# A minibinder against a spider MADF domain-containing protein

Target, a MADF domain-containing protein from Araneoidea: MINSETLIALVHSNPELWDVGNMNYPNKSRRLKAWVCIAEKLGVTVEAAKSRWTNLRDLFRRELKKTLRMVKETGDPNAHEPRWRHFKSMLYLKDQMAKYETANCLQYDESLYPQTILGEP

Starting binder, 88 residues: SKRLRKGKRALKRHLRIVKRAKKYADELDEDQFYQYYKTLDDILEFVGLKELTKEVEAIIDEGVFDAETLERFIEIIEEAIEEVEAAQ

The target site combines a nonpolar patch at L59 and W84, basic residues including R52, R62, K66 and R83, and a stretch bearing L106, Y108, Y113 and I117. The binder lays helix 2 across this surface, with helix 1 beside target Y108 and helix 3 beside target R83.

All structures and binding effects here are computed and would need confirming by experiment. Each trial mutates the baseline, meaning the best binder so far.

## Trial 1. Y34->W

Binder Y34, in helix 2, rests against target L59, E63, R83 and W84, hydrogen bonding to E63 and the W84 backbone. Y34->W is predicted to be a strongly affinity-enhancing change and enters the baseline. The pose shifts, and tryptophan keeps the same neighbors without either hydrogen bond. Its broader ring probably fills this patch better.

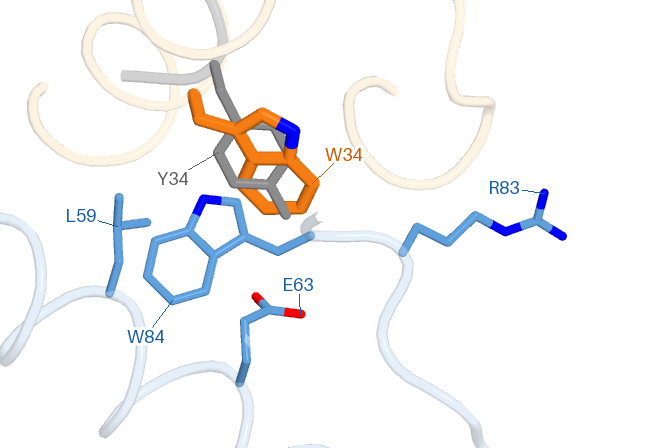
Y34->W, with the old side chain gray, the new one orange, and target L59, E63, R83 and W84 blue. Dashes in these pictures mark polar contacts in a single prediction; the text goes by what most predictions agree on, which may be fewer bonds.

## Trial 2. E57->W

Binder E57, in helix 3, now only grazes target K66. With E57->W, the binder is predicted to grip the target far worse, so glutamate stays. The variant has no reliable pose, leaving no contacts to explain the loss in this baseline.

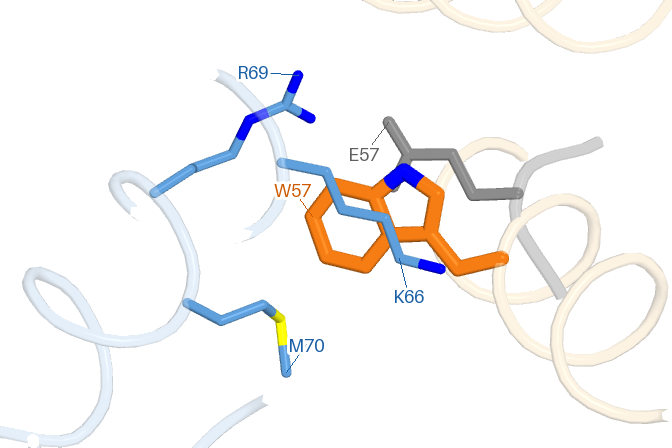
E57->W beside target K66, R69 and M70.

## Trial 3. Q32->S

Binder Q32, in helix 2, lies against target M1. If mutated by Q32->S, the binder is expected to bind about as strongly, and the baseline stands. Serine merely brushes target P114, suggesting that the glutamine contact contributes little.

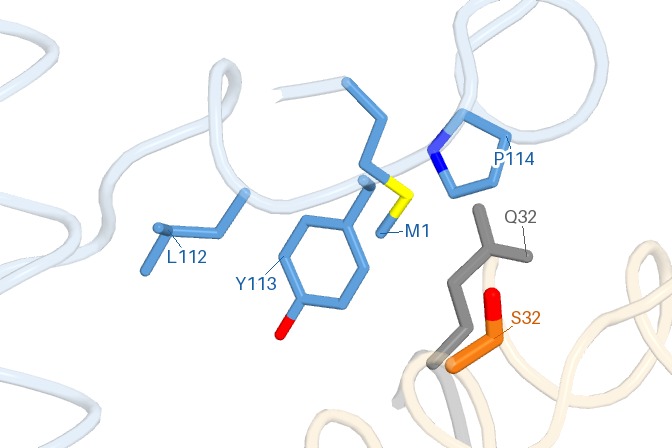
Q32->S with target M1, L112, Y113 and P114.

## Trial 4. W34->H

Binder W34 sits among target L59, E63, R83 and W84. W34->H is computed to be a sharply affinity-reducing change and is discarded. No dependable pose emerges. Histidine is smaller and more polar than tyrosine or tryptophan, so the series suggests a need for broad hydrophobic surface.

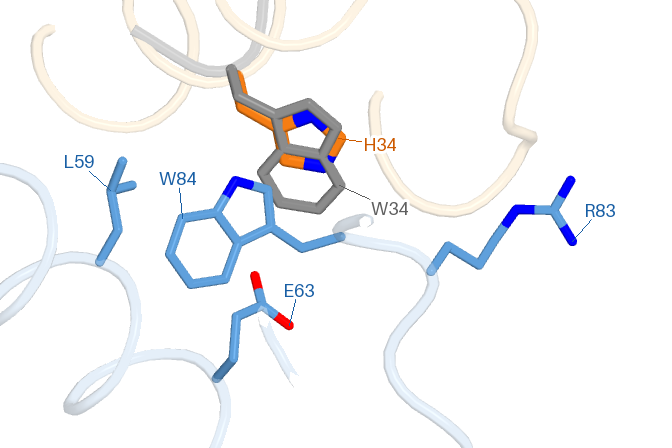
W34->H among target L59, E63, R83 and W84.

## Trial 5. T39->D

Binder T39, in helix 2, touches target Y108. With T39->D, the modelled grip is about the same, and threonine stays. Aspartate keeps that contact and hydrogen bonds to target Y113. The cost of partly burying a charge may cancel the new bond.

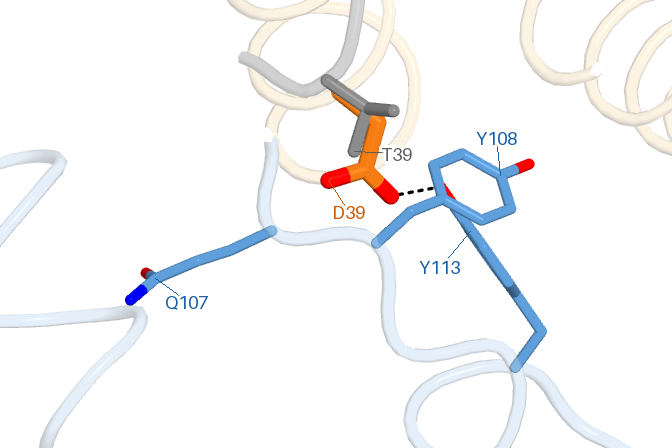
T39->D near target Q107, Y108 and Y113.

## Trial 6. K38->Y

Binder K38, in helix 2, lies along target D58 and L59, forming a salt bridge with D58. After K38->Y, the binder is predicted to bind more strongly, and Y38 joins W34 in the baseline. In a shifted pose, tyrosine meets target L59, R62 and E63 and hydrogen bonds to E63. A neutral ring with a polar tip plausibly suits this mixed surface better than a positive charge near R62.

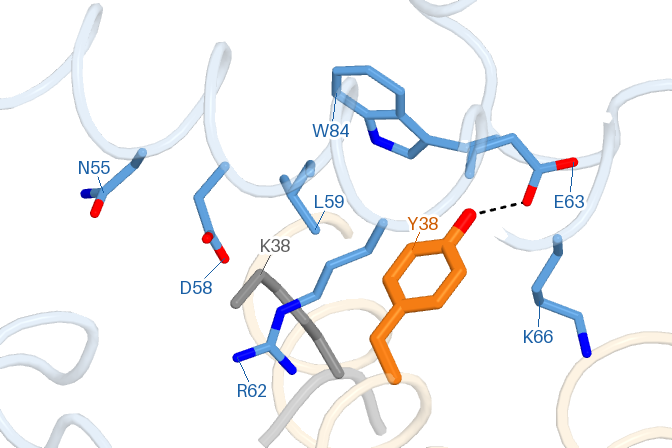
K38->Y with target D58, L59, R62 and E63.

## Trial 7. I17->L

Binder I17, in helix 1, nestles against target Y108 and Y113. I17->L is predicted to reduce affinity and is set aside. Leucine reaches both tyrosines, but contacts elsewhere rearrange, and binder R13 no longer rests on target E110. Since the residues are isomers, shape is the likely difference.

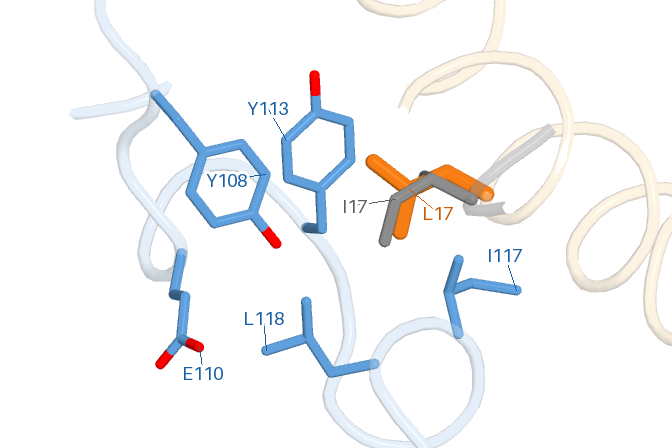
I17->L beside target Y108, E110 and Y113.

## Trial 8. D31->I

Binder D31, in helix 2, forms a salt bridge with target R52, touches L59 and W84, and hydrogen bonds to W84. With D31->I, the computed grip hardly changes, and aspartate remains. Isoleucine lies against target R52, N55, L56 and L59, apparently trading polar bonds for packing of similar worth.

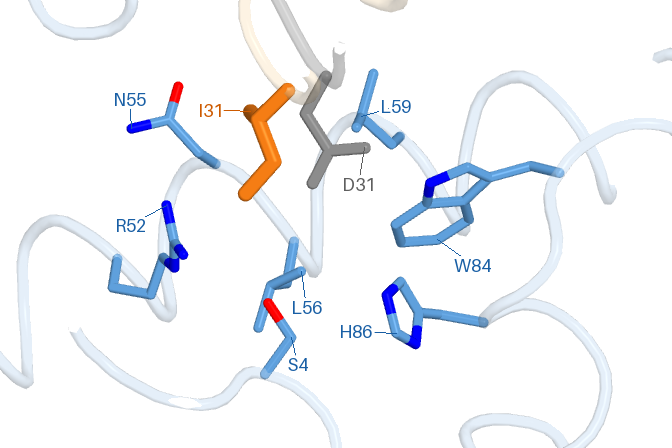
D31->I among target R52, N55, L56, L59 and W84.

## Trial 9. H14->Y

Binder H14, in helix 1, touches and hydrogen bonds to target Y108. Given H14->Y, the binder is expected to bind about as strongly, so the baseline holds. The pose moves and tyrosine settles against target P114, perhaps offsetting the contacts that helix 1 loses.

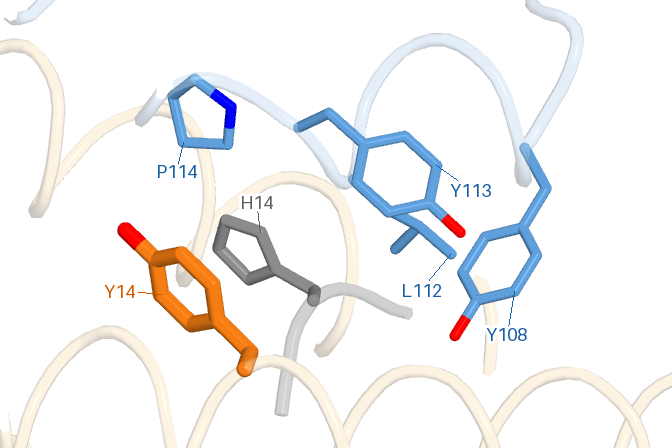
H14->Y with target Y108, L112, Y113 and P114.

## Trial 10. Y36->W

Binder Y36, in helix 2, leans on target Y113. Y36->W is predicted to be affinity-neutral and is not adopted. Tryptophan retains that contact and reaches target I117, but binder Y24 loses its own contact with I117. The larger ring seems simply to redistribute packing.

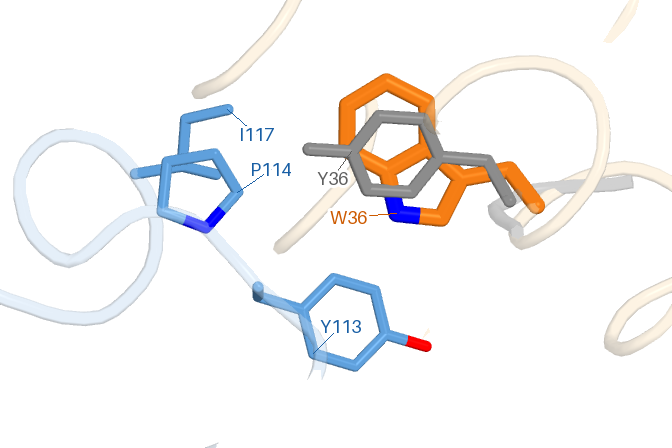
Y36->W beside target Y113, P114 and I117.

## Trial 11. L28->A

Binder L28, in the loop before helix 2, contacts target I117. With L28->A, the binder is predicted to grip worse, and leucine stays. Alanine makes no lasting target contact, probably because a methyl group is too short to preserve this hydrophobic pairing.

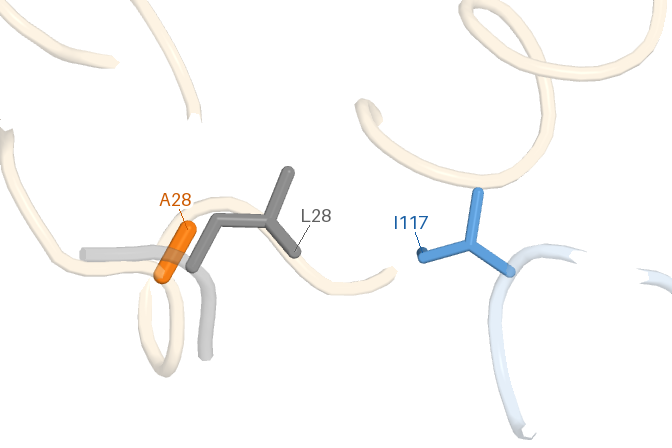
L28->A near target I117.

## Trial 12. K6->I

Binder K6, in helix 1, lies against target L106 and hydrogen bonds to its backbone. If mutated by K6->I, the binder is expected to bind less strongly, so lysine remains. Isoleucine finds no stable partner on the target. The loss likely reflects its shorter reach and lack of a side-chain hydrogen bond donor.

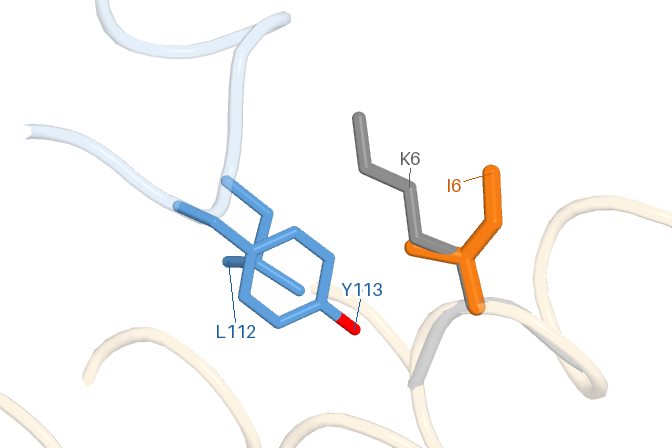
K6->I with target L112 and Y113, the old binder superimposed on the new pose.

## Trial 13. Y37->D

Binder Y37, in helix 2, makes only glancing contact with target K66. Y37->D is computed to be a strongly affinity-reducing change and is dropped. Aspartate also skims K66, and the contacts do not explain so large a loss. Tyrosine may support the binder's own fold, whereas aspartate is a poor helix former.

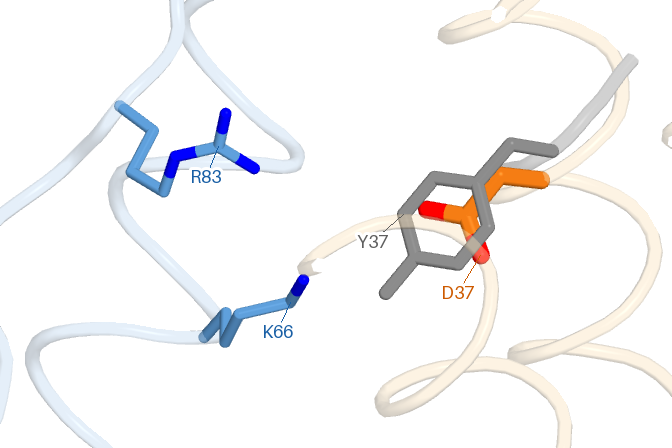
Y37->D near target K66 and R83.

## Trial 14. Q35->N

Binder Q35, in helix 2, touches target L59 and L112. With Q35->N, the modelled grip is worse, and glutamine stays. Asparagine contacts target Y113 and hydrogen bonds to target N55 and the L112 backbone. These bonds apparently fail to repay the packing on L59 that the shorter side chain gives up.

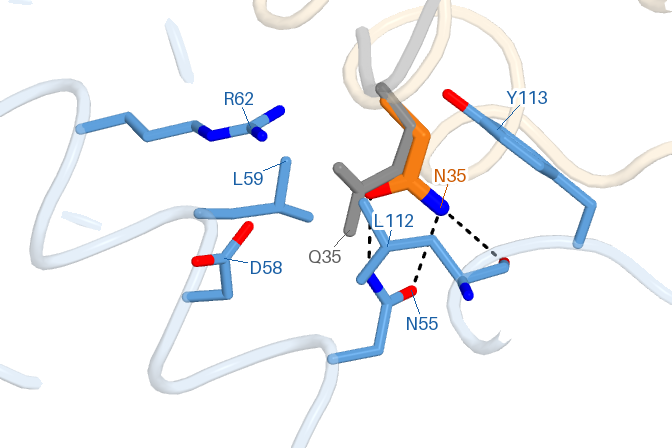
Q35->N among target N55, L59, L112 and Y113.

## Trial 15. L28->K

Binder L28 offers its nonpolar side chain to target I117. After L28->K, the binder is predicted to bind far less strongly, and the baseline stands. No trustworthy pose results. Taken with alanine, this suggests that trimming the hydrophobic contact is costly and placing a charge there costlier still.

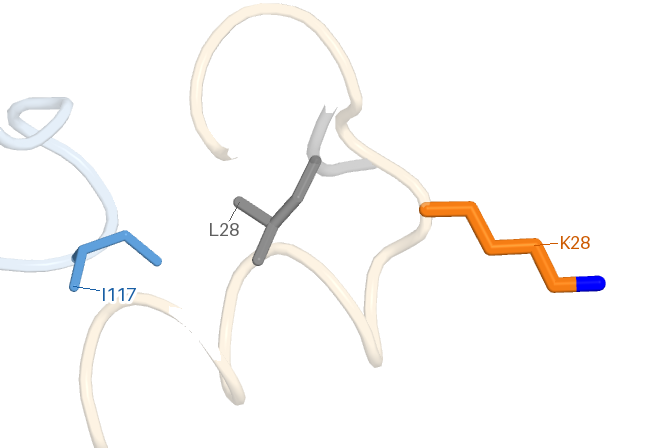
L28->K near target I117, the variant superimposed on the baseline pose.

## Trial 16. Y36->N

The ring of binder Y36 adjoins target Y113. Y36->N is predicted to reduce affinity greatly and is discarded. Asparagine scarcely reaches Y113, and binder T39 loses its hydrogen bond to target R62. Since tryptophan is tolerated, the missing aromatic surface is the probable cause.

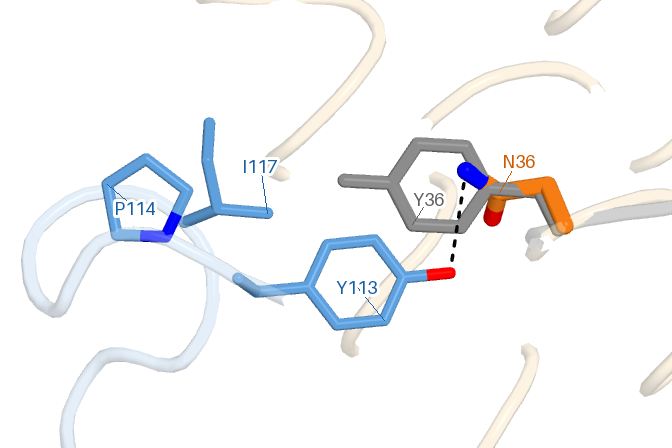
Y36->N beside target Y113, P114 and I117.

## Trial 17. I17->M

Binder I17 contacts target Y108 and Y113. With I17->M, the binder is expected to grip worse, so isoleucine remains. Like leucine, methionine keeps both neighbors while binder R13 loses its packing against target E110. Both replacements lack isoleucine's branch near the backbone, which may set the fit of helix 1.

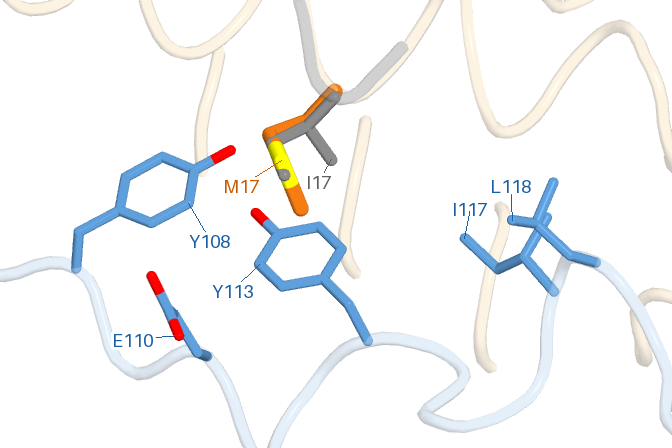
I17->M beside target Y108, E110 and Y113.

## Trial 18. E57->W

In the present baseline, binder E57 forms a salt bridge with target R83. Given E57->W, the binder is predicted to bind more strongly, and W57 is carried forward. Tryptophan lies against target H80 and R83, whose flat side-chain groups can pair well with an aromatic ring. The same mutation fares far worse in trial 2, and the two backgrounds differ only by K38->Y. The pose adopted with Y38 probably brings this surface within reach.

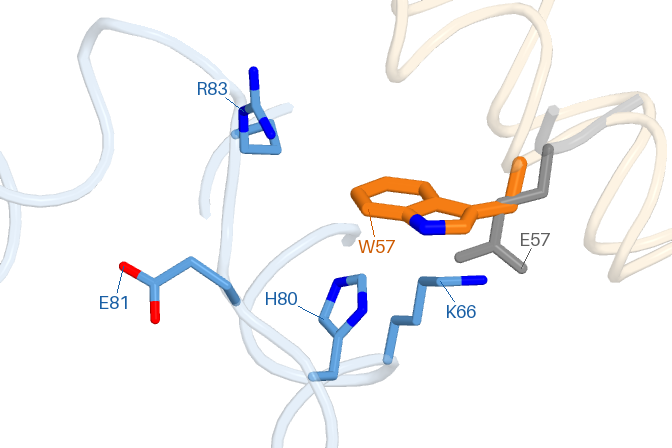
E57->W with target K66, H80, E81 and R83.

## Trial 19. Y36->F

Binder Y36 still rests on target Y113. Y36->F is computed to be an affinity-neutral change, and tyrosine stays. Phenylalanine preserves the contact, which suggests that the ring matters and the hydroxyl is dispensable.

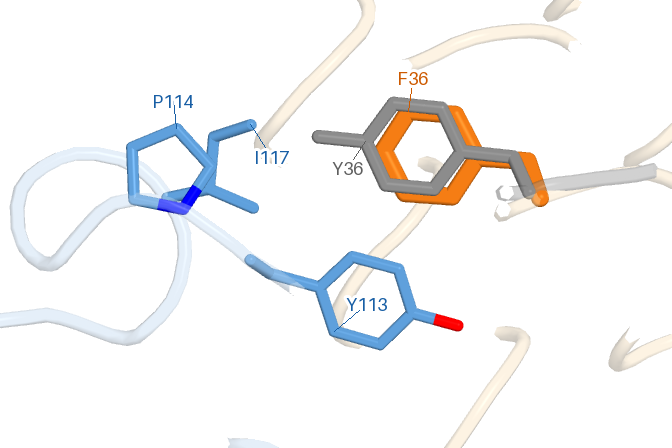
Y36->F beside target Y113, P114 and I117.

## The final design

The best design carries Y34->W/K38->Y/E57->W and is predicted to bind far better than the starting binder, with a confidently modelled interface.

Final binder: SKRLRKGKRALKRHLRIVKRAKKYADELDEDQFWQYYYTLDDILEFVGLKELTKEVWAIIDEGVFDAETLERFIEIIEEAIEEVEAAQ

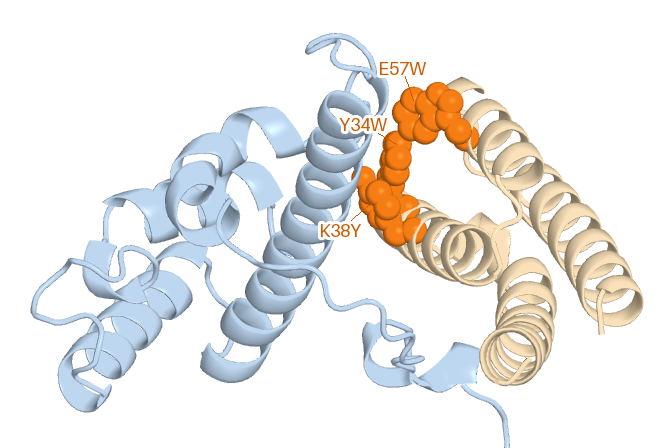
The final complex, with the target pale blue, the binder pale orange and the side chains from Y34->W/K38->Y/E57->W as orange spheres.

## What this target wants from a binder

The predictions favor large aromatic side chains on helices 2 and 3. Binder W34 covers target R83 and W84, while binder Y38 meets target L59, R62 and E63. With Y38 present, binder W57 adds packing against target H80 and R83. Around these rings, binder D41, D42 and D61 pair with basic target residues, although no trial tests them.

Along the target stretch from L106 to I117, the predictions favor keeping the binder's long lysine at 6, isoleucine at 17, leucine at 28, glutamine at 35 and an aromatic ring at 36. Binder positions 14, 31, 32 and 39 each tolerate the one alternative tried.

The models argue against a small polar ring at binder position 34, a shortened or charged residue at 28, and loss of the ring at 36. They also disfavor aspartate at 37, however marginal that position looks, and even conservative swaps at 17 and 35. A mutation rejected in one baseline may still merit another trial once the pose has changed.